# Fitting a helical minibinder to a Listeria regulator

A lone cysteine sits among the leucines of a helix in our target, a Crp/Fnr family transcriptional regulator from Listeria. That helix, nearby strands and a methionine-bearing loop form a largely hydrophobic site for a 72-residue, three-helix minibinder.

Target sequence: MDKQLEVILEDLEVSKADKDWVTYDTLSEGQTLENRHLLKHFLILEKGTLHLENQNTQILQFFTSGDIVFLSPFDMNVDMQLKLVCDQTAKIVFVDREYFLNFAANKASYMEWLLTSVLSNSAALCFELMKHDLPADERIVYTLQRLCKKTKTEEEATRDYYEVPNFLNKTKMAQYGAMSRKNLYNKLEILEETDQVKQKKEKVFVTATTI

Starting binder: SLNEYIARRLTVQKKLTQKQFKDKVKKMSDKKRKEHEKKMKKLTKYFDKYFNAGQYAAAAMVLSQMFLLFMQ

Predicted complex (target, then binder):
Amino acid sequence: MDKQLEVILEDLEVSKADKDWVTYDTLSEGQTLENRHLLKHFLILEKGTLHLENQNTQILQFFTSGDIVFLSPFDMNVDMQLKLVCDQTAKIVFVDREYFLNFAANKASYMEWLLTSVLSNSAALCFELMKHDLPADERIVYTLQRLCKKTKTEEEATRDYYEVPNFLNKTKMAQYGAMSRKNLYNKLEILEETDQVKQKKEKVFVTATTI
Amino acid sequence: SLNEYIARRLTVQKKLTQKQFKDKVKKMSDKKRKEHEKKMKKLTKYFDKYFNAGQYAAAAMVLSQMFLLFMQ
């Protein structure tokens, strides 16, 4: 987790005037949170993995350690039927939105962290949306590469192939790649023939080479 | 400056979002399209409110919600 985020979370806890302004929880694999839990709070992910899922069970985005999850600004009441799903046991922090924003307004570096984090999230969503312009075989490679790059260390990033994380089973690969499981299996087979994917002992590896 | 950079980034991202929204709604049923257009109009109103007030973190959060709307 980013050292700056650790400092921010410590300062928020020490400075809170209301116990409910910063609260902590643990989500087990498979547990869900609906968007109503984010109406007045930011969710900061300390550890684990969550994803956003729409009403059609499509996976829209993954979140990992250090990410901030939010739904809407203070004065907005827009109902979006989205839910967060826990993929790996997660330690989460709920922070009152007004408390955070008022706190960050008094420290330029904390406001910069928030703005950078929110802008990065918006850019990531744009890339997730644009992947649908790709043919299915290119789309699944792009999809797996983006997740692996988000979760890999710098040392792992120099390899010719990335190991797809174990939590991303074939069902989730299909959900995230926006295809049926049958189509996924067919595309993985074709991609093995061209050395863009390797499947070994129930593990999937994707080429690190940009296509 | 940082504020000028952020304002330019938000302007570009808003334009891209509006273009992608127009492309996305063409593929929807009339009922779903009208529902999405209503939500997008509301989100655009909030974005403009926060952007014009210089509250760029709030504007960026609205922008993220615009993208999430497309993925429904």
């Amino acid at each position: 987790m980013d050292k700056q985020l650790e400092v921010i979370l410590e300062d928020l806890e020490v400075s809170k005037a209301d116990k409910d302004w910063v609260t902590y929880d643990t989500l087990s694999e498979g547990q869900t949170l609906e968007n109503r839990h984010l109406l007045k709070h930011f969710l900061i992910l300390e550890k684990g993995t969550l994803h956003l899922e729409n009403q059609n069970t499509q996976i829209l985005q993954f979140f990992t350690s250090g990410d901030i999850v939010f739904l809407s600004p203070f004065d907005m009441n827009v109902d979006m039927q989205l839910k967060l799903v826990c993929d790996q046991t997660a330690k989460i922090v709920f922070v009152d939105r007004e408390y955070f924003l008022n706190f960050a307004a008094n420290k330029a570096s904390y406001m910069e962290w928030l703005l950078t984090s929110v802008l990065s999230n918006s850019a990531a969503l744009c890339f997730e949306l644009m992947k649908h312009d790709l043919p299915a075989d290119e789309r699944i490679v792009y999809t797996l590469q983006r997740l692996c790059k988000k979760t890999k260390t710098e040392e792992e990033a120099t390899r010719d192939y990335y190991e797809v994380p174990n939590f991303l089973n074939k069902t989730k690969m299909a959900q995230y790649g926006a295809m049926s499981r049958k189509n996924l299996y067919n595309k993985l087979e074709i991609l093995e023939e061209t050395d863009q994917v390797k499947q070994k002992k129930e593990k999937v590896f994707v080429t690190a080479t940009t296509i | 400056s940082l504020n000028e950079y952020i304002a330019r980034r938000l302007t570009v991202q808003k334009k891209l979002t509006q273009k992608q929204f127009k492309d996305k709604v063409k593929k929807m049923s009339d009922k779903k399209r009208k529902e999405h257009e209503k939500k997008m109009k509301k989100l655009t109103k909030y974005f403009d409110k926060y952007f014009n007030a210089g509250q760029y973190a709030a504007a960026a959060m609205v922008l993220s919600q615009m993208f999430l709307l497309f993925m429904q």

Every structure and effect here is computed by a model that predicts and rates the interface, not measured. Each trial makes a mutation in the running best, initially the starting binder, and is compared with it.

## The third helix and the binder's tip

Q: Binder Met71 rests against target Leu60, Glu128 and Leu129, and its backbone hydrogen-bonds to Asn54. What does Met71Val do?

A: Predicted affinity falls, and methionine stays. The variant cannot be placed reliably, so its contacts are unknown. Valine is shorter and less suited to a helix, and may fail to reach the target's leucines.

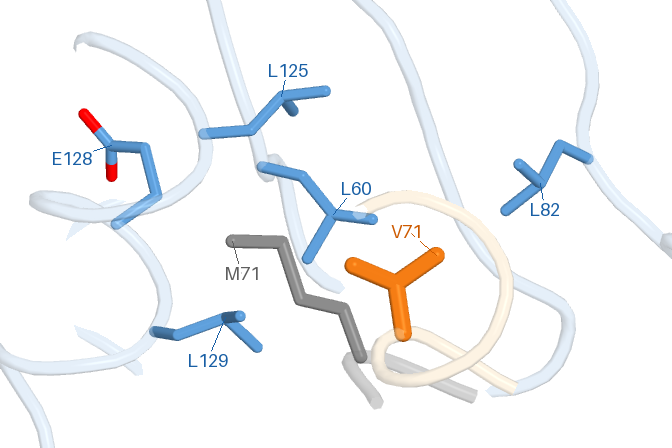
Met71Val, with the old side chain gray, the new one orange, and target Leu60, Leu82, Leu125, Glu128 and Leu129 blue. Throughout, dashed lines are the polar contacts of just the one model drawn; the text follows the consensus of the predictions, so the two can differ.

Q: Binder Tyr56, earlier in the same helix, only grazes target Leu115. How does Tyr56Leu fare?

A: It scores below the running best and is dropped. No dependable pose emerges, and tyrosine's marginal contact does not explain the loss.

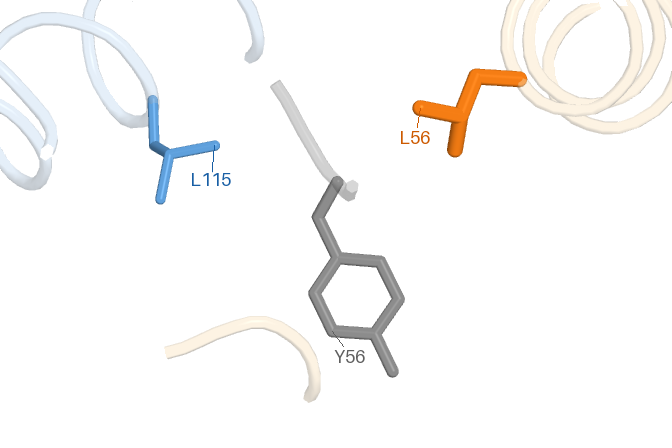
Tyr56Leu laid onto the earlier design's pose, beside target Leu115.

Q: Binder Gln65 hydrogen-bonds to the backbone of target Leu71 and lies against that residue and Met76. What happens with Gln65Gly?

A: The modelled interaction gets weaker, so glutamine remains. The new arrangement is uncertain, but glycine has no side chain to bond with the target loop, and its flexibility may also loosen the binder's helix.

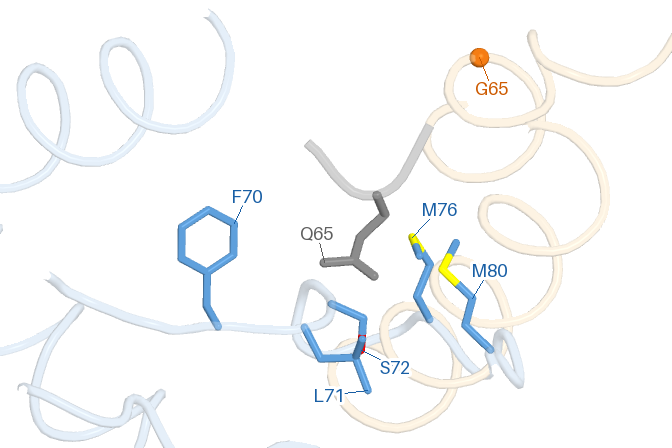
Gln65Gly laid onto the earlier design's pose, near target Phe70, Leu71 and Met76.

Q: What about Gln65Lys, which replaces the same partner of target Leu71 and Met76 with a long, charged side chain?

A: The predicted effect is negative, again without a trustworthy pose, and lysine is discarded. Taken with glycine, this suggests that the loop suits a neutral amide of glutamine's reach.

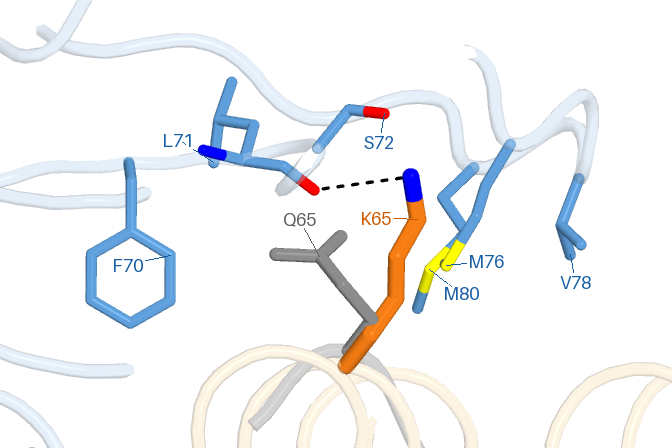
Gln65Lys beside target Leu71, Met76, Val78 and Met80.

Q: Binder Met61 reaches into a hydrophobic pocket of target Phe42, Phe70, Pro73, Leu114 and Val118. What is the effect of Met61Leu?

A: The calculation disfavors it, and Met61 is retained. The variant's placement is unresolved. Leucine is also hydrophobic, so shape is the likely issue: a branched side chain may not thread in where flexible methionine does.

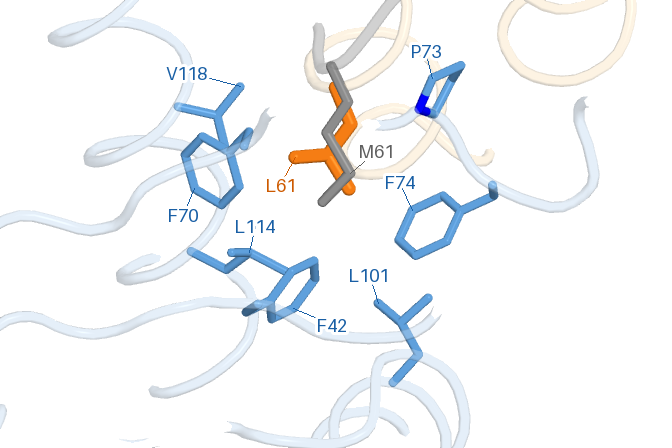
Met61Leu among target Phe42, Phe70, Pro73, Leu114 and Val118.

Q: Binder Phe70 leans on target Leu129. What comes of enlarging its ring with Phe70Trp?

A: Predicted affinity is about the same, and the mutation is not adopted. Tryptophan meets the same leucine, so the extra ring surface apparently finds nothing useful to cover.

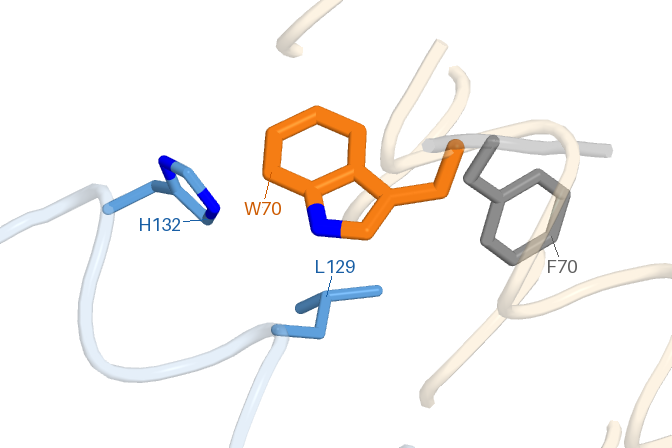
Phe70Trp beside target Leu129 and His132.

Q: Gln72, the binder's terminal residue, touches Met80 in the target loop. How does Gln72Arg compare?

A: It scores below the running best, which keeps glutamine. Arginine's length or charge may sit poorly by this loop, though without a reliable structure that is only a guess.

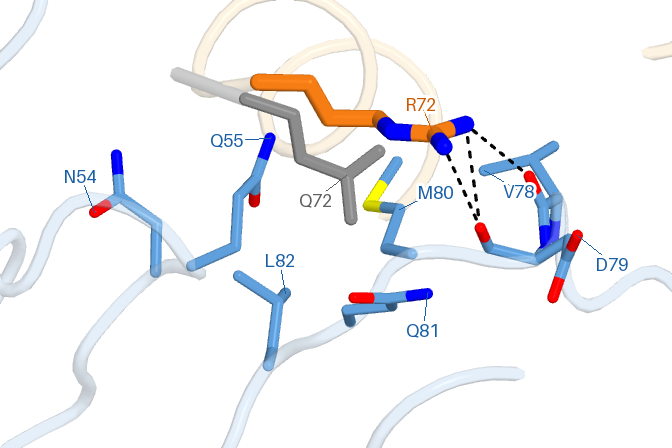
Gln72Arg near target Asn54, Asp79, Met80 and Gln81.

Q: Binder Met71 lies across target Leu60, Glu128 and Leu129. What does an aromatic ring do there, in Met71Phe?

A: The predicted effect is roughly neutral, and methionine stays. The ring's contacts cannot be assigned with confidence. Since valine scored lower and phenylalanine does not, the position may need a fairly large nonpolar side chain.

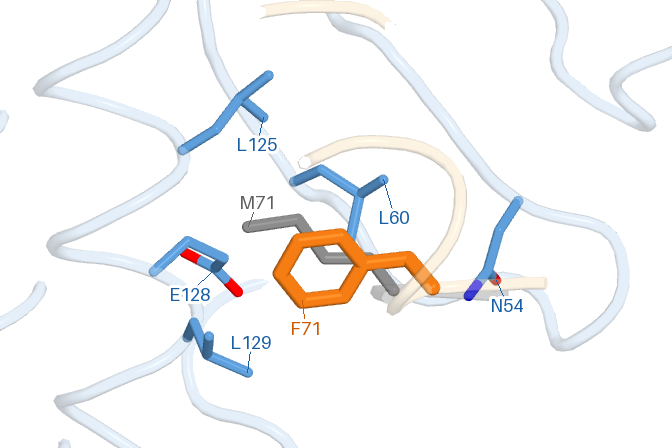
Met71Phe with target Asn54, Leu60, Glu128 and Leu129.

## Around target Leu115, Val118 and Leu119

Q: Ile6, in the binder's first helix, sits against target Leu115. What follows from Ile6Ala?

A: Predicted affinity rises sharply, and Ala6 enters the running best. Alanine touches both Leu115 and Leu119 of the target. Binder Leu2 also reaches Leu115, and binder Arg9 hydrogen-bonds to target Ser122 and the Leu119 backbone, while binder Ser64 loses its bond to Ser122. The smaller side chain probably lets the first helix settle closer, bringing its neighbours into contact.

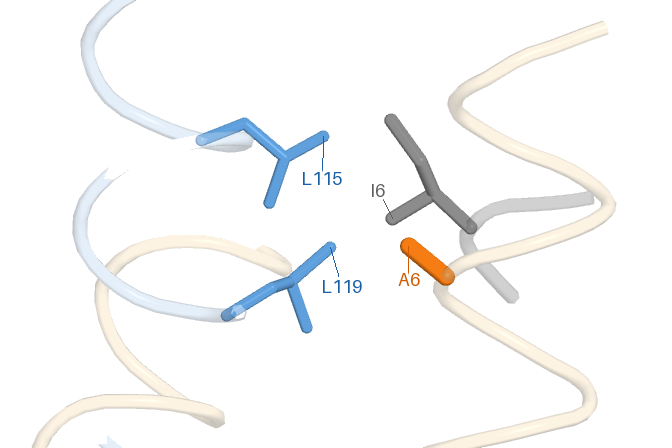
Ile6Ala facing target Leu115 and Leu119.

Q: Ala60, in the binder's third helix, contacts target Val118. What happens when Ala60Ile adds hydrophobic bulk?

A: The modelled interaction gets much weaker, and alanine is kept. No credible pose is found. There is probably too little room between the helices for a branched side chain, however well its chemistry matches valine.

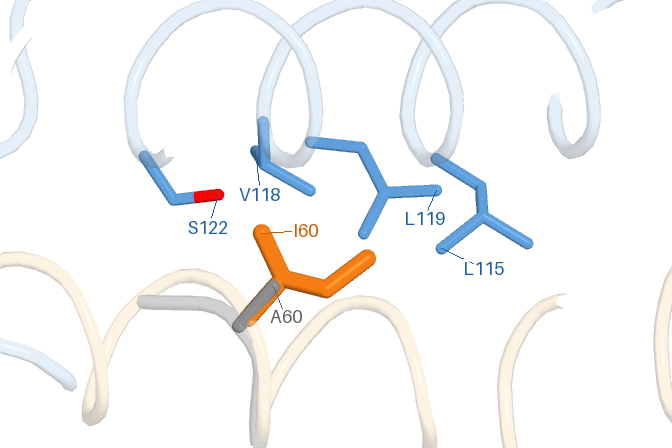
Ala60Ile laid onto the earlier design's pose, near target Leu115, Val118, Leu119 and Ser122.

Q: Binder Ala6 now lies against target Leu115 and Leu119. How does Ala6Leu fare?

A: It scores far below the running best, so Ala6 remains. Leucine touches only Leu115. Binder Leu2 loses target Glu112 and Leu115, and binder Arg9 loses its bond to the Leu119 backbone. Gains elsewhere, including binder Lys24 on target Leu129, do not compensate. Like isoleucine, leucine seems to prop the first helix away.

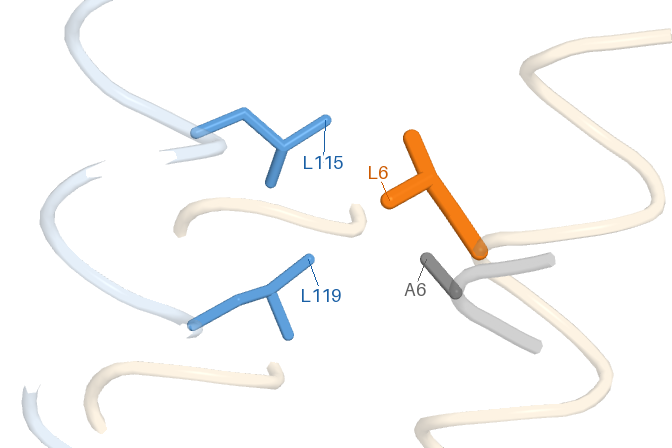
Ala6Leu facing target Leu115 and Leu119.

## The patch from target Leu125 to Leu129

Q: Binder Met71 touches the target's acidic Glu128 as well as Leu60 and Leu129. What does Met71Lys do?

A: The predicted effect is negative, and lysine is not carried forward. It forms a salt bridge with target Glu128 and a hydrogen bond to His132, and keeps Leu60, but gives up Leu129. Binder Lys42 and Gln65 also lose contacts with the target loop. The new polar bonds probably do not repay the lost hydrophobic packing, consistent with the results for valine and phenylalanine.

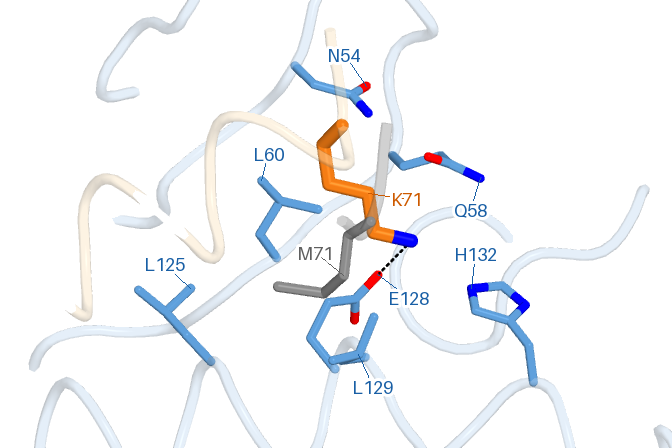
Met71Lys among target Leu60, Glu128, Leu129 and His132.

Q: Binder Phe67 spreads over Ser122, Leu125, Cys126 and Leu129 of the target helix. What is the effect of Phe67Ile?

A: The modelled interaction gets stronger, and Ile67 joins Ala6 in the running best. Isoleucine covers just Leu125 and Cys126. Binder Gln13 now lies against target Ser122 and Cys126 and hydrogen-bonds to the serine, while binder Arg9 lets go of Leu119 and Ser122. Removing the ring plausibly makes room for Gln13.

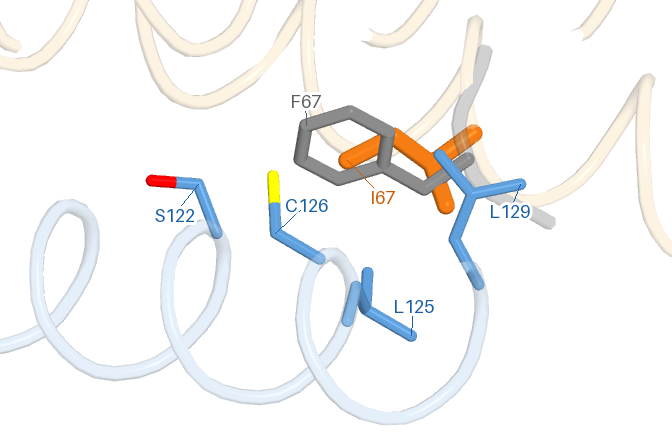
Phe67Ile against target Ser122, Leu125, Cys126 and Leu129.

## The loop edge and the middle of the site

Q: Lys42, in the binder's second helix, only brushes target Asn77 in the running best. What comes of reversing its charge with Lys42Glu?

A: Predicted affinity hardly moves, and lysine stays. Glutamate rests on target Met76, and binder Gln72 gains a bond to the target's Gln81 backbone, while binder Lys39 and Leu43 lose loop contacts. These shifts may cancel, suggesting little preference for either charge here.

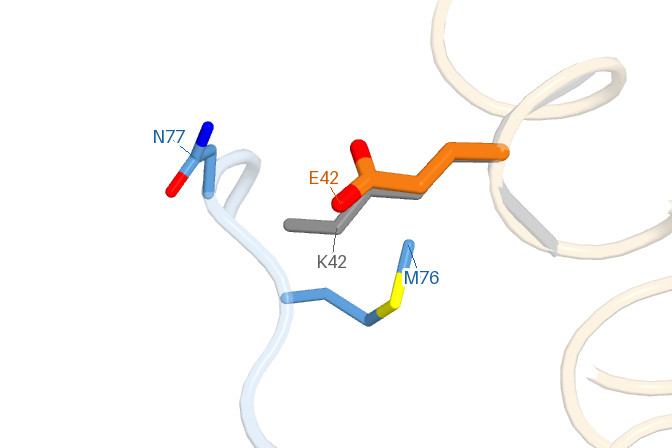
Lys42Glu beside target Met76 and Asn77.

Q: Binder Ala60 presents a methyl group to target Val118. How does Ala60Ser, which adds a hydroxyl, compare?

A: It scores about level with the running best and is not adopted. Serine keeps the Val118 contact and hydrogen-bonds to that residue's backbone and to target Ser122. Those bonds may only repay the cost of taking a hydroxyl out of water. Alongside isoleucine, the result suggests that size matters most here.

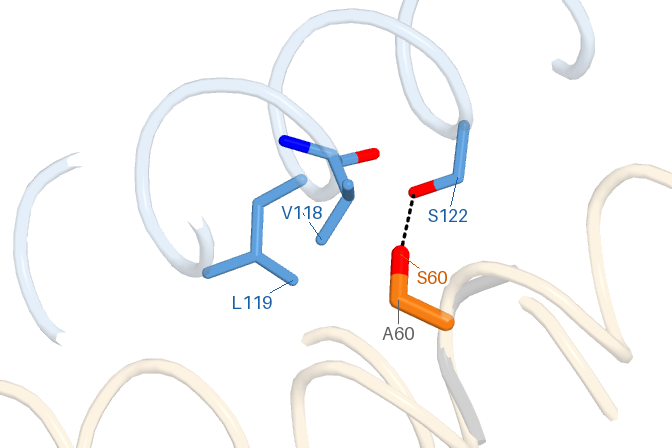
Ala60Ser with target Val118, Leu119 and Ser122.

## Around target Cys126 and Leu129

Q: Binder Phe70 still rests its ring on target Leu129. What happens with Phe70Thr?

A: The calculation favors it, and Thr70 is carried forward. Threonine keeps the Leu129 contact. Binder Met61 gains target Leu114, binder Leu68 gains target Leu60, and binder Lys42 bonds to the target's Met76 backbone, though other contacts disappear, including that of binder Ile67 with Cys126. Since tryptophan added nothing, a ring seems unnecessary, and a smaller residue may let the third helix seat better.

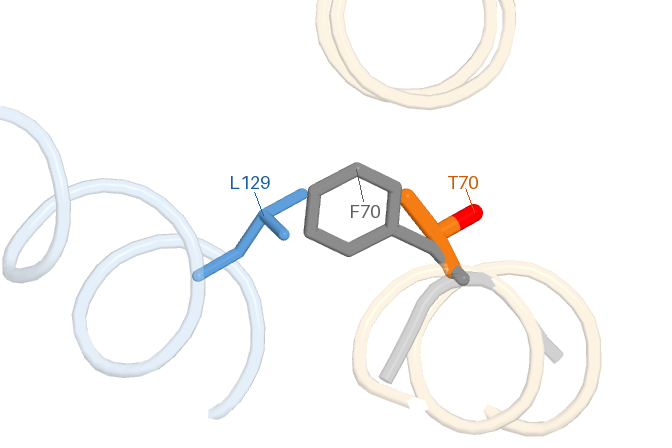
Phe70Thr beside target Leu129.

Q: Binder Ile67 now contacts target Leu125 and Leu129. What does Ile67Trp do?

A: Predicted affinity falls steeply, and isoleucine is retained. Tryptophan touches both leucines and target Cys126, but binder Gln13 loses its packing against Ser122 and Cys126, and binder Leu16 loses Cys126 too. As with phenylalanine, a ring here appears to crowd out the first helix.

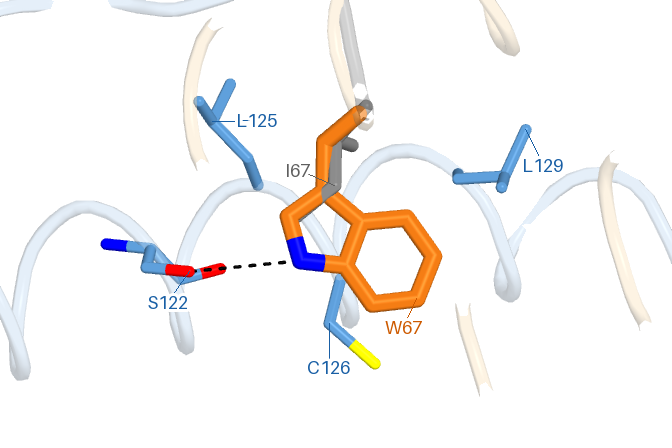
Ile67Trp against target Ser122, Leu125, Cys126 and Leu129.

Q: Leu16, in the binder's first helix, meets target Cys126 and Met130. How does Leu16Met fare?

A: The modelled interaction is essentially unchanged, so leucine stays. Methionine keeps both contacts and adds target Leu129, suggesting that either hydrophobic side chain covers this patch adequately.

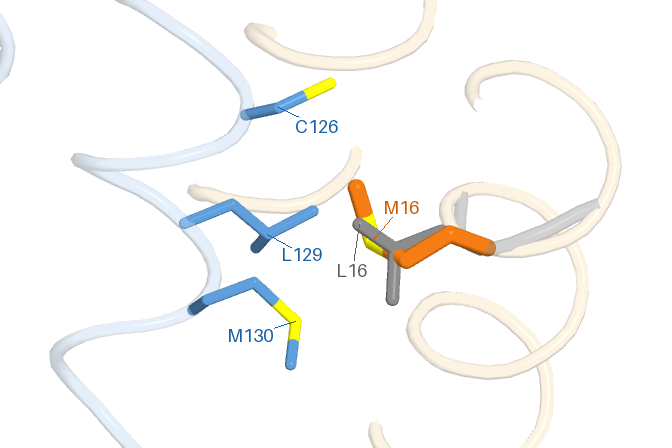
Leu16Met near target Cys126, Leu129 and Met130.

## The whole interface

The best design overall carries Ile6Ala, Phe67Ile and Phe70Thr. It scores far above the start, and its interface is predicted with confidence.

Final binder: SLNEYAARRLTVQKKLTQKQFKDKVKKMSDKKRKEHEKKMKKLTKYFDKYFNAGQYAAAAMVLSQMILLTMQ

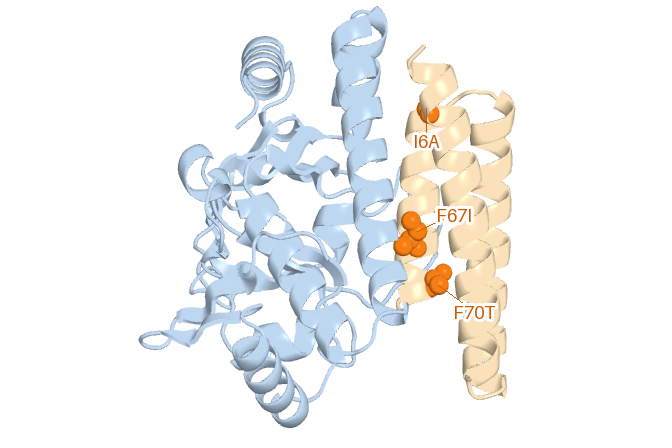
The final complex, with the target pale blue, the binder pale orange and the side chains that differ from the start as orange spheres.

The predictions favor a binder anchored by its third helix. On the binder, that means flexible Met61 in the pocket lined by target Phe42 and Phe70, Gln65 bonding to the target's Leu71 backbone, and a large nonpolar residue at position 71. Binder Leu68 also fills a leucine-rich patch, though it was never varied. Tyrosine is preferred to leucine at binder position 56, and glutamine to arginine at 72.

Along the target helix, the predictions favor compact binder residues: alanine at 6, alanine or serine at 60, isoleucine at 67 and threonine at 70. These appear to leave room for binder Leu2, Gln13 and Leu16 to reach the target. The changes to avoid, by the same calculations, are bulk at 6 or 60, an aromatic ring at 67, leucine at 61, glycine or lysine at 65, and valine or lysine at 71, even where lysine offers a salt bridge.